The target is a DUF4412 domain-containing protein from Pseudoalteromonas. Its binding site spans helices, strands and loops, and mixes nonpolar side chains with polar and charged ones.

Target sequence: MLRNLFTIILFVLFSLCNSLHAKTLKLTYQVLHDDSPYGTGELWISAEATRFDLNIEAQHDMTEVVLFNDRTSSLYKHDSKQHYVLDDKSYKDRVKKQMNWKKSDDEFYQLLLQMEKQSGYPRFLDFEKQGNVFVAENEGEQLYIVTPVLGNQYSLTTDELKLIKHAVVKRKKMALAKMGLIDFLPLDILYMLSEKPQMMFSKYTNKMYALTFKLKSVERLNNAFFLDNLPKNYQTTKR

The binder is a 70-residue minibinder with three helices, and it starts as: MKELYEKIINEFIEKAKKKKLKSEYKTAAKYWLRKVEKRYKKYKETGSDEDELEILGAYAYFELDWLDDV

Structure prediction before any mutation:
């Protein structure tokens, strides 16, 4: 009797601890290239990290991992078993050295912001409604097309939408290995709904890459599981 | 410093023109190449300030890394 009660109490406490841990969201996308099926995308988001798996039938089977506290990003190229690691500080220091940067670190950050603004990054573009979609243009070129929906169509709560948007902010403060993936990730475009706390995208098209991401499902997972199955036998190169 | 930034920008332009890209990257590479070329030409013609050259140099440097991966 006492052993059974202790076991029940321990199980309840264990369950409560699991309920209090930060949730991990998994967003699953269908990926199209020029409106033809091309593969799948899987996006894991937690308070500490993001992971994006792009499984393209042909030749692009890649994983990106961003660790917010470590300020590192990793790109796994699965077809060649390569693992590229970029440390934000080391990369920025190398760029400053190669550019012979003589100004302050704050001025270097402002340079990066000006670069993004002039490059037409989504957070610096006005999205205009055109029928049922929003379209962003830069210098006469359509860059992004998004189909908004209410987040509750995927059972997303306001707090879960804030978690997603917080991850975008964390990623944007890093110079990332995302330079090869920056425009693949639906996460970066979700930042543009920051003023609409209940909204989500069901579809996102990046016209520069002719890629469309259709959100198919949202799942809730334990935080640690999505990093445990990363390859350990790839050749690692620090960038 | 002006010469360094111009070197980086020209290296990007030449590499992007010669790179054989997979179909999903061709439109993005054309967009960025055209943008850098147009703005660099305008800089050369108008004598724009060196802040514009720094922005283009930083952009070209980041995109050089990207071209190696695609």
């Amino acid at each position: 009797m006492l052993r059974n009660l202790f076991t029940i109490i321990l199980f309840v406490l264990f369950s409560l601890c699991n309920s209090l841990h930060a949730k991990t969201l998994k967003l699953t996308y269908q990926v199209l290239h020029d409106d033809s099926p091309y593969g799948t995308g899987e996006l894991w988001i937690s308070a500490e990290a993001t992971r994006f798996d792009l499984n393209i039938e042909a030749q692009h089977d890649m994983t990106e991992v961003v660790l917010f506290n470590d300020r590192t990003s990793s790109l796994y190229k699965h077809d060649s078993k390569q693992h590229y690691v970029l440390d934000d500080k080391s990369y920025k220091d190398r760029v400053k050295k190669q550019m012979n940067w003589k100004k302050s670190d704050d001025e270097f950050y402002q340079l990066l912001l000006q670069m993004e603004k002039q490059s037409g990054y989504p957070r610096f573009l006005d999205f205009e409604k055109q029928g049922n979609v929003f379209v962003a243009e830069n210098e006469g070129e359509q860059l992004y097309i998004v189909t908004p929906v209410l987040g509750n169509q995927y059972s997303l709560t306001t707090d879960e939408l804030k978690l997603i948007k917080h991850a975008v902010v964390k990623r944007k403060k890093m110079a990332l290995a995302k330079m090869g993936l920056i425009d693949f990730l639906p996460l970066d475009i979700l930042y543009m709904l920051s003023e609409k706390p209940q909204m989500m995208f069901s579809k996102y098209t990046n016209k520069m890459y002719a890629l469309t991401f259709k959100l198919k499902s949202v799942e809730r997972l334990n935080n640690a599981f999505f990093l445990d199955n990363l390859p350990k036998n790839y050749q690692t190169t620090k960038r | 410093m002006k010469e360094l930034y111009e070197k980086i920008i020209n290296e990007f332009i030449e590499k992007a023109k010669k790179k054989k890209l997979k179909s999903e990257y061709k439109t993005a590479a054309k967009y960025w190449l055209r943008k850098v070329e147009k703005r660099y030409k305008k800089y050369k013609e108008t004598g724009s300030d060196e802040d514009e050259l720094e922005i283009l140099g930083a952009y070209a440097y980041f995109e050089l890394d990207w071209l190696d991966d695609v």

Every structure and outcome here is computed, and nothing is measured in an assay. Each candidate adds mutations to the running best, initially the starting design, and is compared with it. Mutations always belong to the binder.

Is predicted binding preserved, improved or reduced following Y5→H in helix 1 and T27→N in helix 2? The starting design has no reliable placement on the target, so neither old residue has contacts to describe. Predicted binding is reduced, and the starting design stays. The candidate cannot be placed reliably either, leaving the loss unexplained.

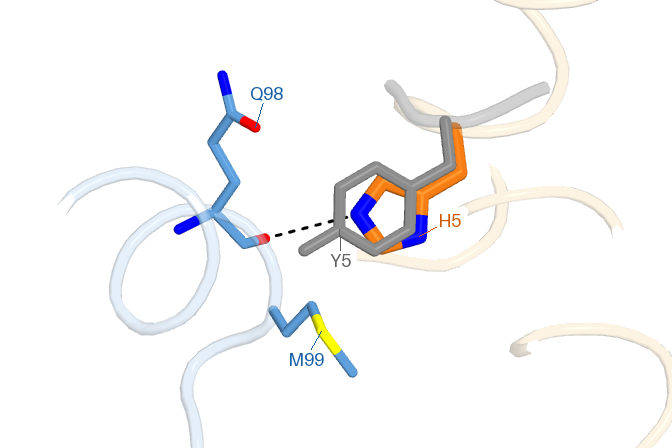
Y5→H near target Q98 and M99, with the old binder laid onto the new pose, the old side chain gray, the new one orange and target residues blue. Each close-up shows one of several predicted models, with close polar atoms joined by dashes; a bond that most other predictions lack is treated as absent in the text.

Suppose D69→I is swapped in near the end of helix 3, where the aspartate's contacts are likewise unknown. Would that be an upgrade? Yes, a large predicted upgrade, and this candidate becomes the running best. The binder now takes a defined position, with I69 against target Y84 and R239. Isoleucine probably suits the tyrosine ring and the hydrocarbon stretch of the arginine.

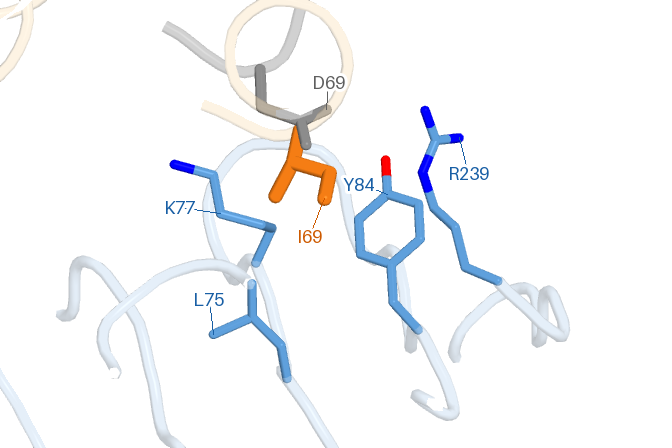
D69→I among target L75, K77, Y84 and R239.

Binder E54 in helix 3 forms a salt bridge with target K103, while the terminal V70 grazes target K77. Does the candidate with E54→D and V70→L represent an improvement? No, a large regression is predicted, and the binder's placement becomes uncertain. The shorter aspartate may fall short of the lysine, though either mutation could be responsible.

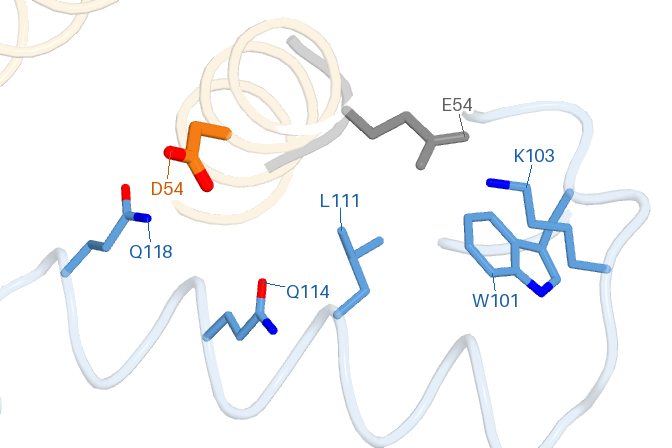
E54→D laid onto the earlier design's pose, near target W101, K103 and L111.

Does D65→Q hurt binding, given that this helix 3 aspartate forms salt bridges with target R94 and R239? Yes, it hurts predicted binding badly. Q65 hydrogen bonds to target R239, but the binder shifts and its L4 and Y5 leave target M99. Losing the negative charge beside the arginines plausibly contributes.

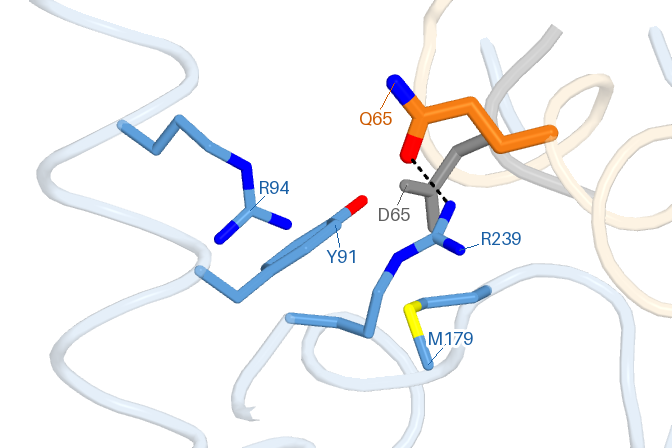
D65→Q near target Y91, R94, M179 and R239.

In helix 3, D51 pairs with target K103, and D65 with target R94 and R239. What do D51→R and D65→P do to the strength of the complex? Nothing notable in the prediction, so neither is kept. R51 rests on target L111 and P65 on target R239, while binder K35 gains a salt bridge to target E141. New contacts may offset the lost ones, so an acid at position 65 is apparently not indispensable.

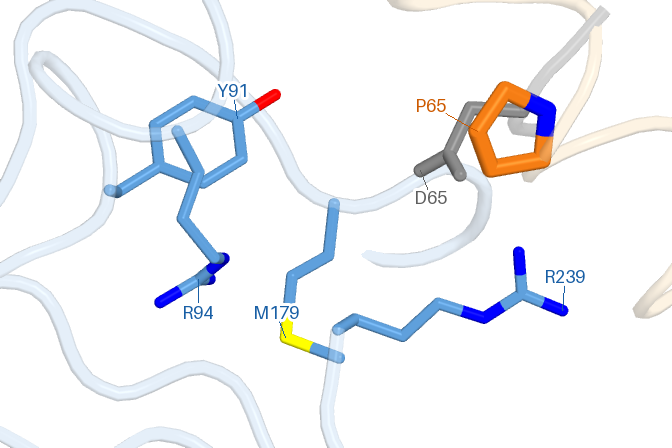
D65→P near target Y91, R94, M179 and R239.

Binder R34 in helix 2 only brushes target E141, and I69 lies against target Y84 and R239. Is binding preserved, improved or reduced following R34→S and I69→Y? It is predicted to be greatly reduced. S34 makes no lasting contact. Y69 adds target L75 and a hydrogen bond to R239, yet the binder moves and helix 1 loses target M99. The bulky ring may force that move, but its effect is not isolated.

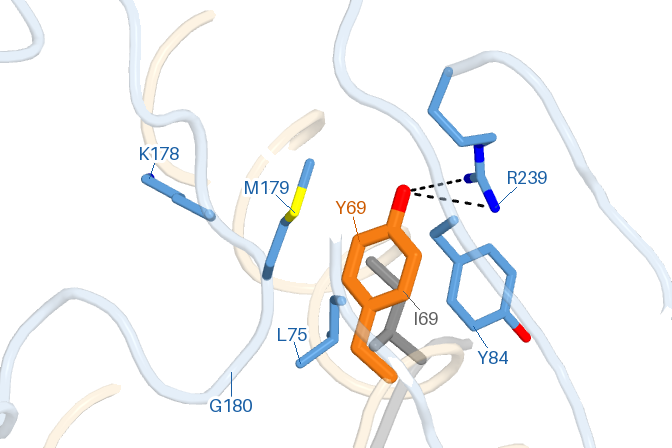
I69→Y among target L75, Y84, M179 and R239.

Suppose T27→N and D65→K go in, where T27 sits against target Y209 and A210 and D65 pairs with the target arginines. Would that be an upgrade? No, a steep predicted downgrade. In a shifted pose, N27 just reaches target M208, while K65 meets target G180 and forms a salt bridge with D183. Repulsion from the arginines may redirect the lysine, and asparagine may fit the threonine's spot poorly.

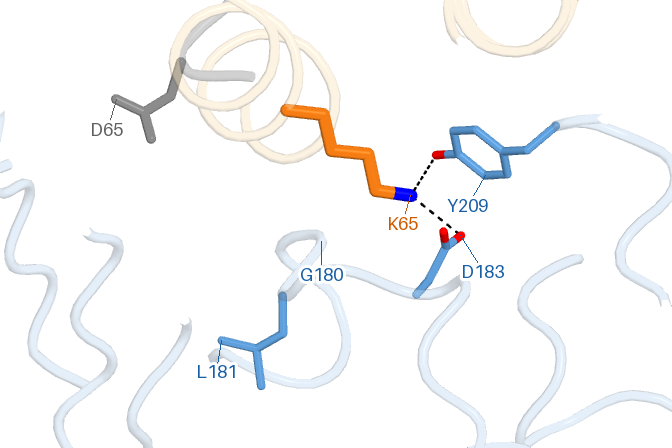
D65→K near target G180, L181 and D183, with the old binder laid onto the new pose.

Binder W32 in helix 2 lies on target M208 and Y209, and A58 in helix 3 touches target M99 and L111. Does the candidate with W32→D and A58→Y represent an improvement? No, a severe predicted regression, with no dependable placement from which to read contacts. A charge facing nonpolar surface could be costly, as could a buried tyrosine hydroxyl.

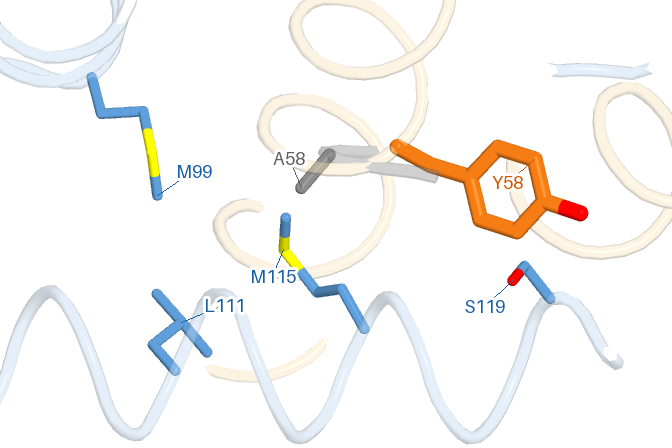
A58→Y near target M99, L111, M115 and S119.

Binder E24 in helix 2 hydrogen bonds to target Y38 and touches Y209 and L211, but lies near the like-charged target D61. Binder W32 covers target M208 and Y209. Do E24→Q and W32→H hurt binding? No, predicted binding is essentially unchanged, and the running best stays. Q24 keeps the contacts without the charge, while H32 only skims target Q118, S119 and M208 in a shifted pose. Relief of repulsion may balance the lost packing.

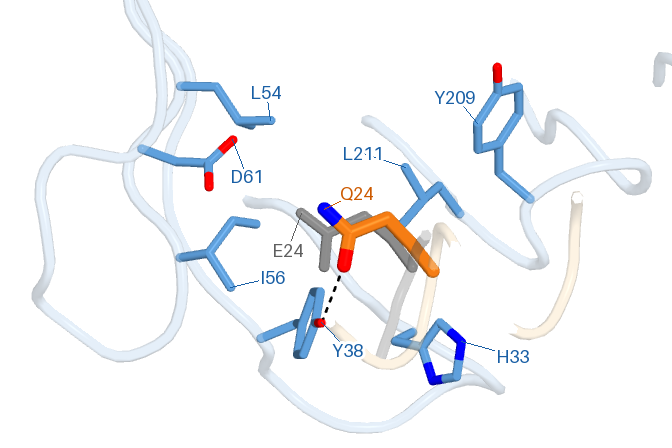
E24→Q among target Y38, D61, Y209 and L211.

What do W32→H and A58→F do to the strength of the complex, where W32 contacts target M208 and Y209 and the small A58 reaches target M99 and L111? They are predicted to strengthen it, and both join D69→I in the running best. H32 retains target M208, while F58 nestles among target V95, M99, W101, F108, L111 and L112. Filling this hydrophobic pocket is a likely reason, although A58→F is not tested alone.

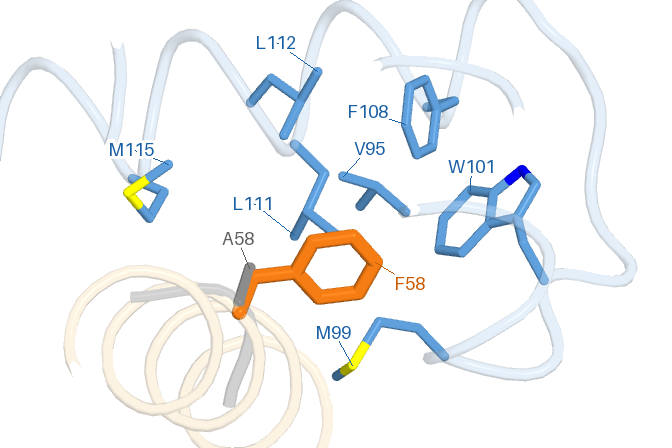
A58→F among target V95, M99, W101, F108, L111 and L112.

In helix 2, E24 still hydrogen bonds to target Y38 near the acidic target D61, and Y31 hydrogen bonds to target N138 while resting on L143 and M208. Is binding preserved, improved or reduced following E24→N and Y31→F? Predicted binding is improved, and both are carried forward. N24 bonds to target Y38 through backbone and side chain, F31 keeps the nonpolar contacts, and binder K22 gains target I56, E57 and Q59. Removing the repulsion may help, and the hydroxyl seems dispensable, but the credit belongs to the pair.

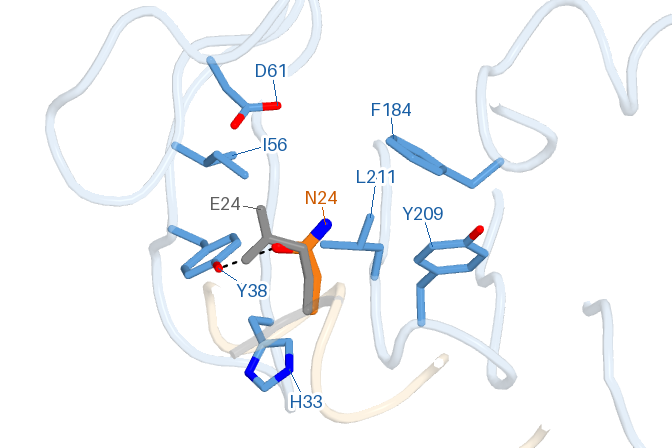
E24→N among target H33, Y38, D61 and L211.

Suppose Y25→E replaces a helix 2 tyrosine that hydrogen bonds to target D61 and leans on target F184 and Y209. Would that be an upgrade? No, a predicted downgrade. E25 loses the aromatic contacts and puts a negative charge beside target D61, probably turning an attraction into a repulsion.

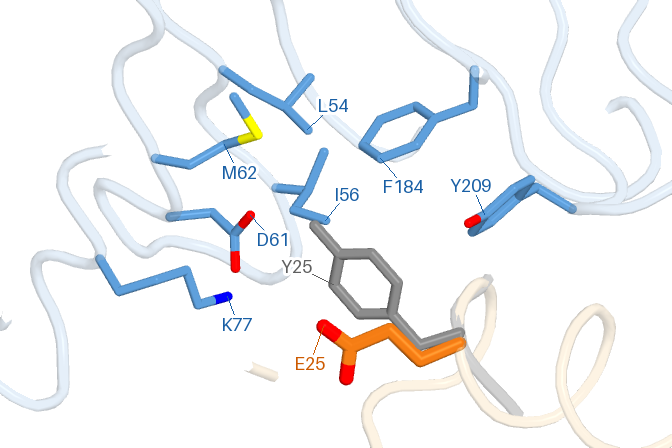
Y25→E near target D61, K77, F184 and Y209.

Binder T27 now hydrogen bonds to target H33 as well as touching Y209 and A210, and binder I69 fits among target K77, Y84, L181 and R239. Does the candidate with T27→G and I69→M represent an improvement? No, a large predicted regression. G27 scarcely meets target M208, and M69 trades target K77 and L181 for L75. Glycine removes a side chain and may loosen the helix, while flexible methionine may fit less snugly than isoleucine.

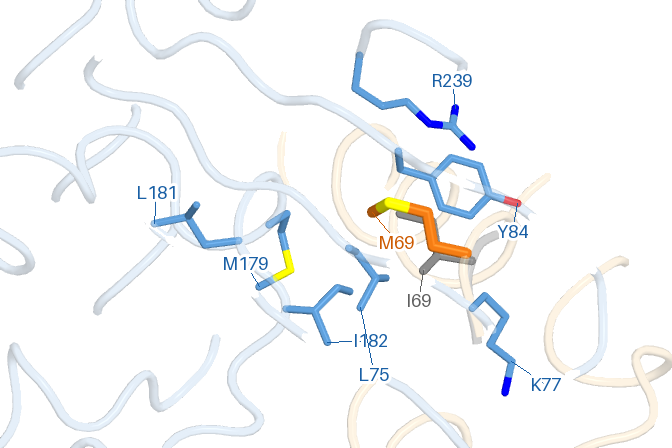
I69→M among target L75, K77, Y84, L181 and R239.

Binder R39 in helix 2 hydrogen bonds to target Q118 and forms a salt bridge with target E139, while D65 pairs with target R239. Do R39→Y and D65→N hurt binding? Yes, predicted binding suffers greatly. Y39 finds no stable partner, N65 bonds to the backbone of target L181, and the binder shifts, taking helix 1 off target M99. The lost charge pairs may have helped hold it in register.

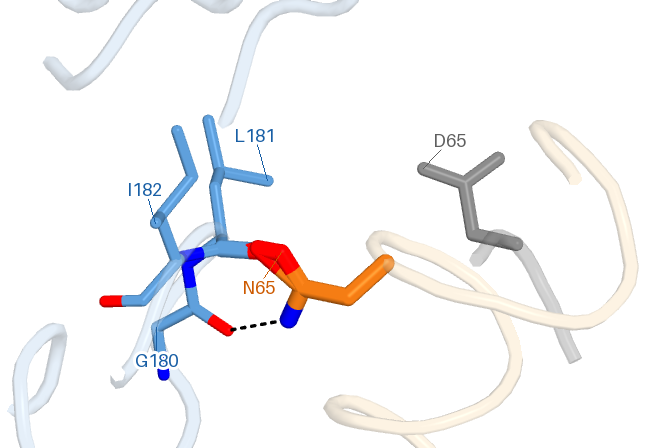
D65→N near target G180, L181 and I182, with the old binder laid onto the new pose.

Binder A28 in helix 2 sits against target M208 and Y209, close enough for a backbone-to-backbone hydrogen bond with M208, and D65 pairs with target R239. What do A28→V and D65→A do to the strength of the complex? They weaken it sharply in the prediction. The pose shifts, V28 keeps its neighbours but loses the backbone bond, and A65 has no consistent contact. Branched valine may hold the backbones apart, and the missing salt bridge may add to the cost.

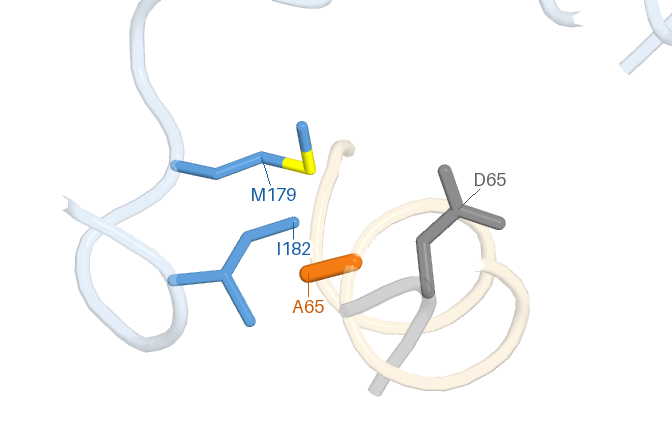
D65→A near target M179 and I182, with the old binder laid onto the new pose.

Is binding preserved, improved or reduced following W66→F? This helix 3 tryptophan lies against target G180, L181 and Y209, hydrogen bonding to Y209 and the L181 backbone. Predicted binding is greatly reduced. F66 makes only glancing contact with target Y209. An aromatic ring alone seems insufficient here, probably because phenylalanine lacks both the reach and the NH group of the indole.

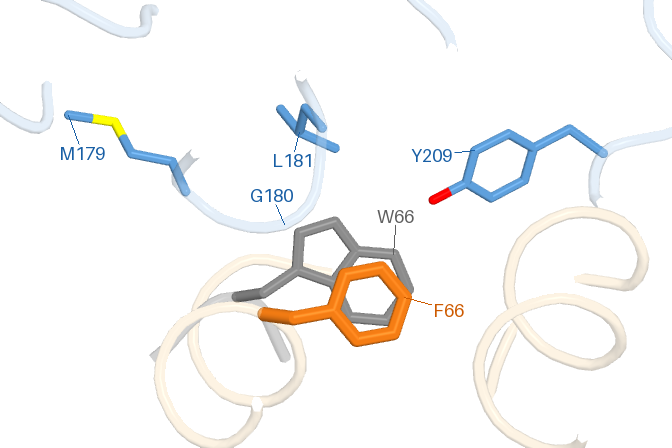
W66→F near target M179, G180, L181 and Y209.

Suppose W66→F comes with I69→D, altering both the tryptophan on target G180, L181 and Y209 and the isoleucine among target K77, Y84, L181 and R239. Would that be an upgrade? No, a large predicted downgrade. F66 touches target G180 and Y209 without hydrogen bonds, while D69 leaves target Y84 for M179 and a salt bridge with R239. W66→F alone already brings a large loss, and the new charge pair evidently does not rescue it.

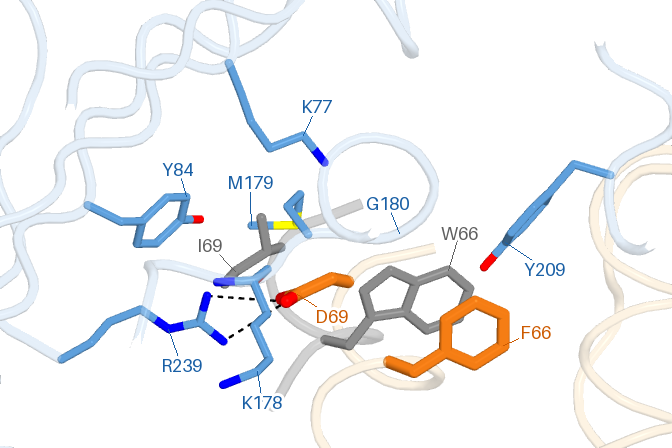
I69→D and W66→F near target Y84, M179, G180, Y209 and R239.

Does L4→E hurt binding, given that this helix 1 leucine rests on target M99? Yes, it hurts predicted binding. E4 hardly reaches the methionine, most likely because a carboxylate prefers water to a nonpolar partner.

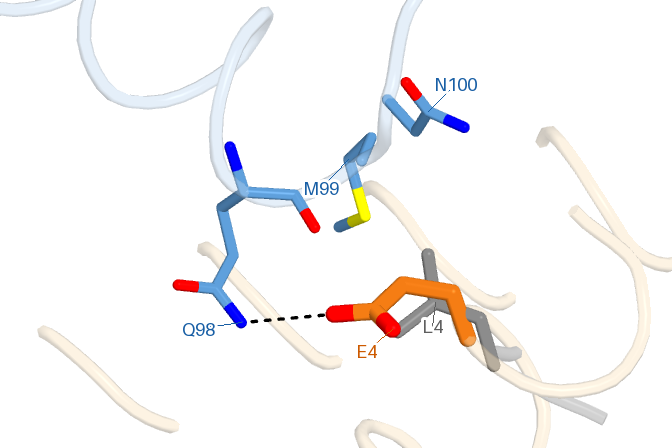
L4→E near target Q98, M99 and N100.

The overall best design carries E24→N, Y31→F, W32→H, A58→F and D69→I. It ranks far above the start in predicted binding, and its interface is modelled with confidence.

Its sequence is: MKELYEKIINEFIEKAKKKKLKSNYKTAAKFHLRKVEKRYKKYKETGSDEDELEILGFYAYFELDWLDIV

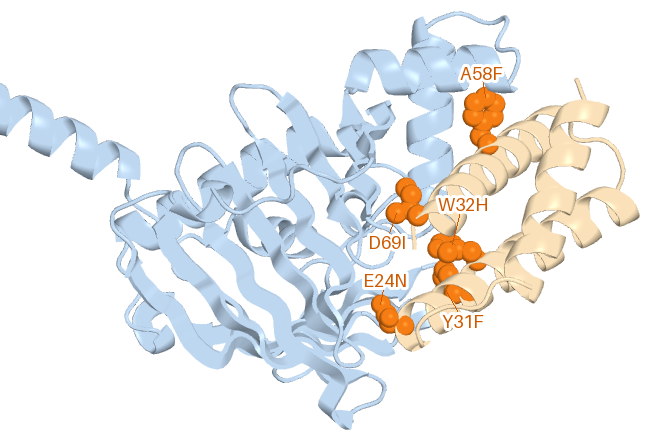
The whole final complex, with the target pale blue, the binder pale orange and the side chains that differ from the start as orange spheres.

Against this target, the predictions favor a largely nonpolar face on binder helix 3. The clearest evidence is for isoleucine at 69, against target Y84 and R239, and tryptophan at 66, hydrogen bonding to target L181 and Y209. Phenylalanine at 58 fills the pocket around target V95, W101 and F108, though its support comes from paired mutations. Aspartate is the safest choice at 65, beside target R239: every candidate replacing it fares much worse, except the one combining proline with D51→R.

On helix 2, the predictions favor tyrosine at 25 and, less directly, a neutral amide at 24 facing target Y38, threonine at 27, a small alanine at 28 against target M208, an aromatic ring at 31 and arginine at 39 near target E139. On helix 1, they favor leucine at 4 against target M99. They disfavor acids at binder positions 4, 25 and 69, phenylalanine at 66, and mutations that gain a local contact while pulling the binder off the rest of the site.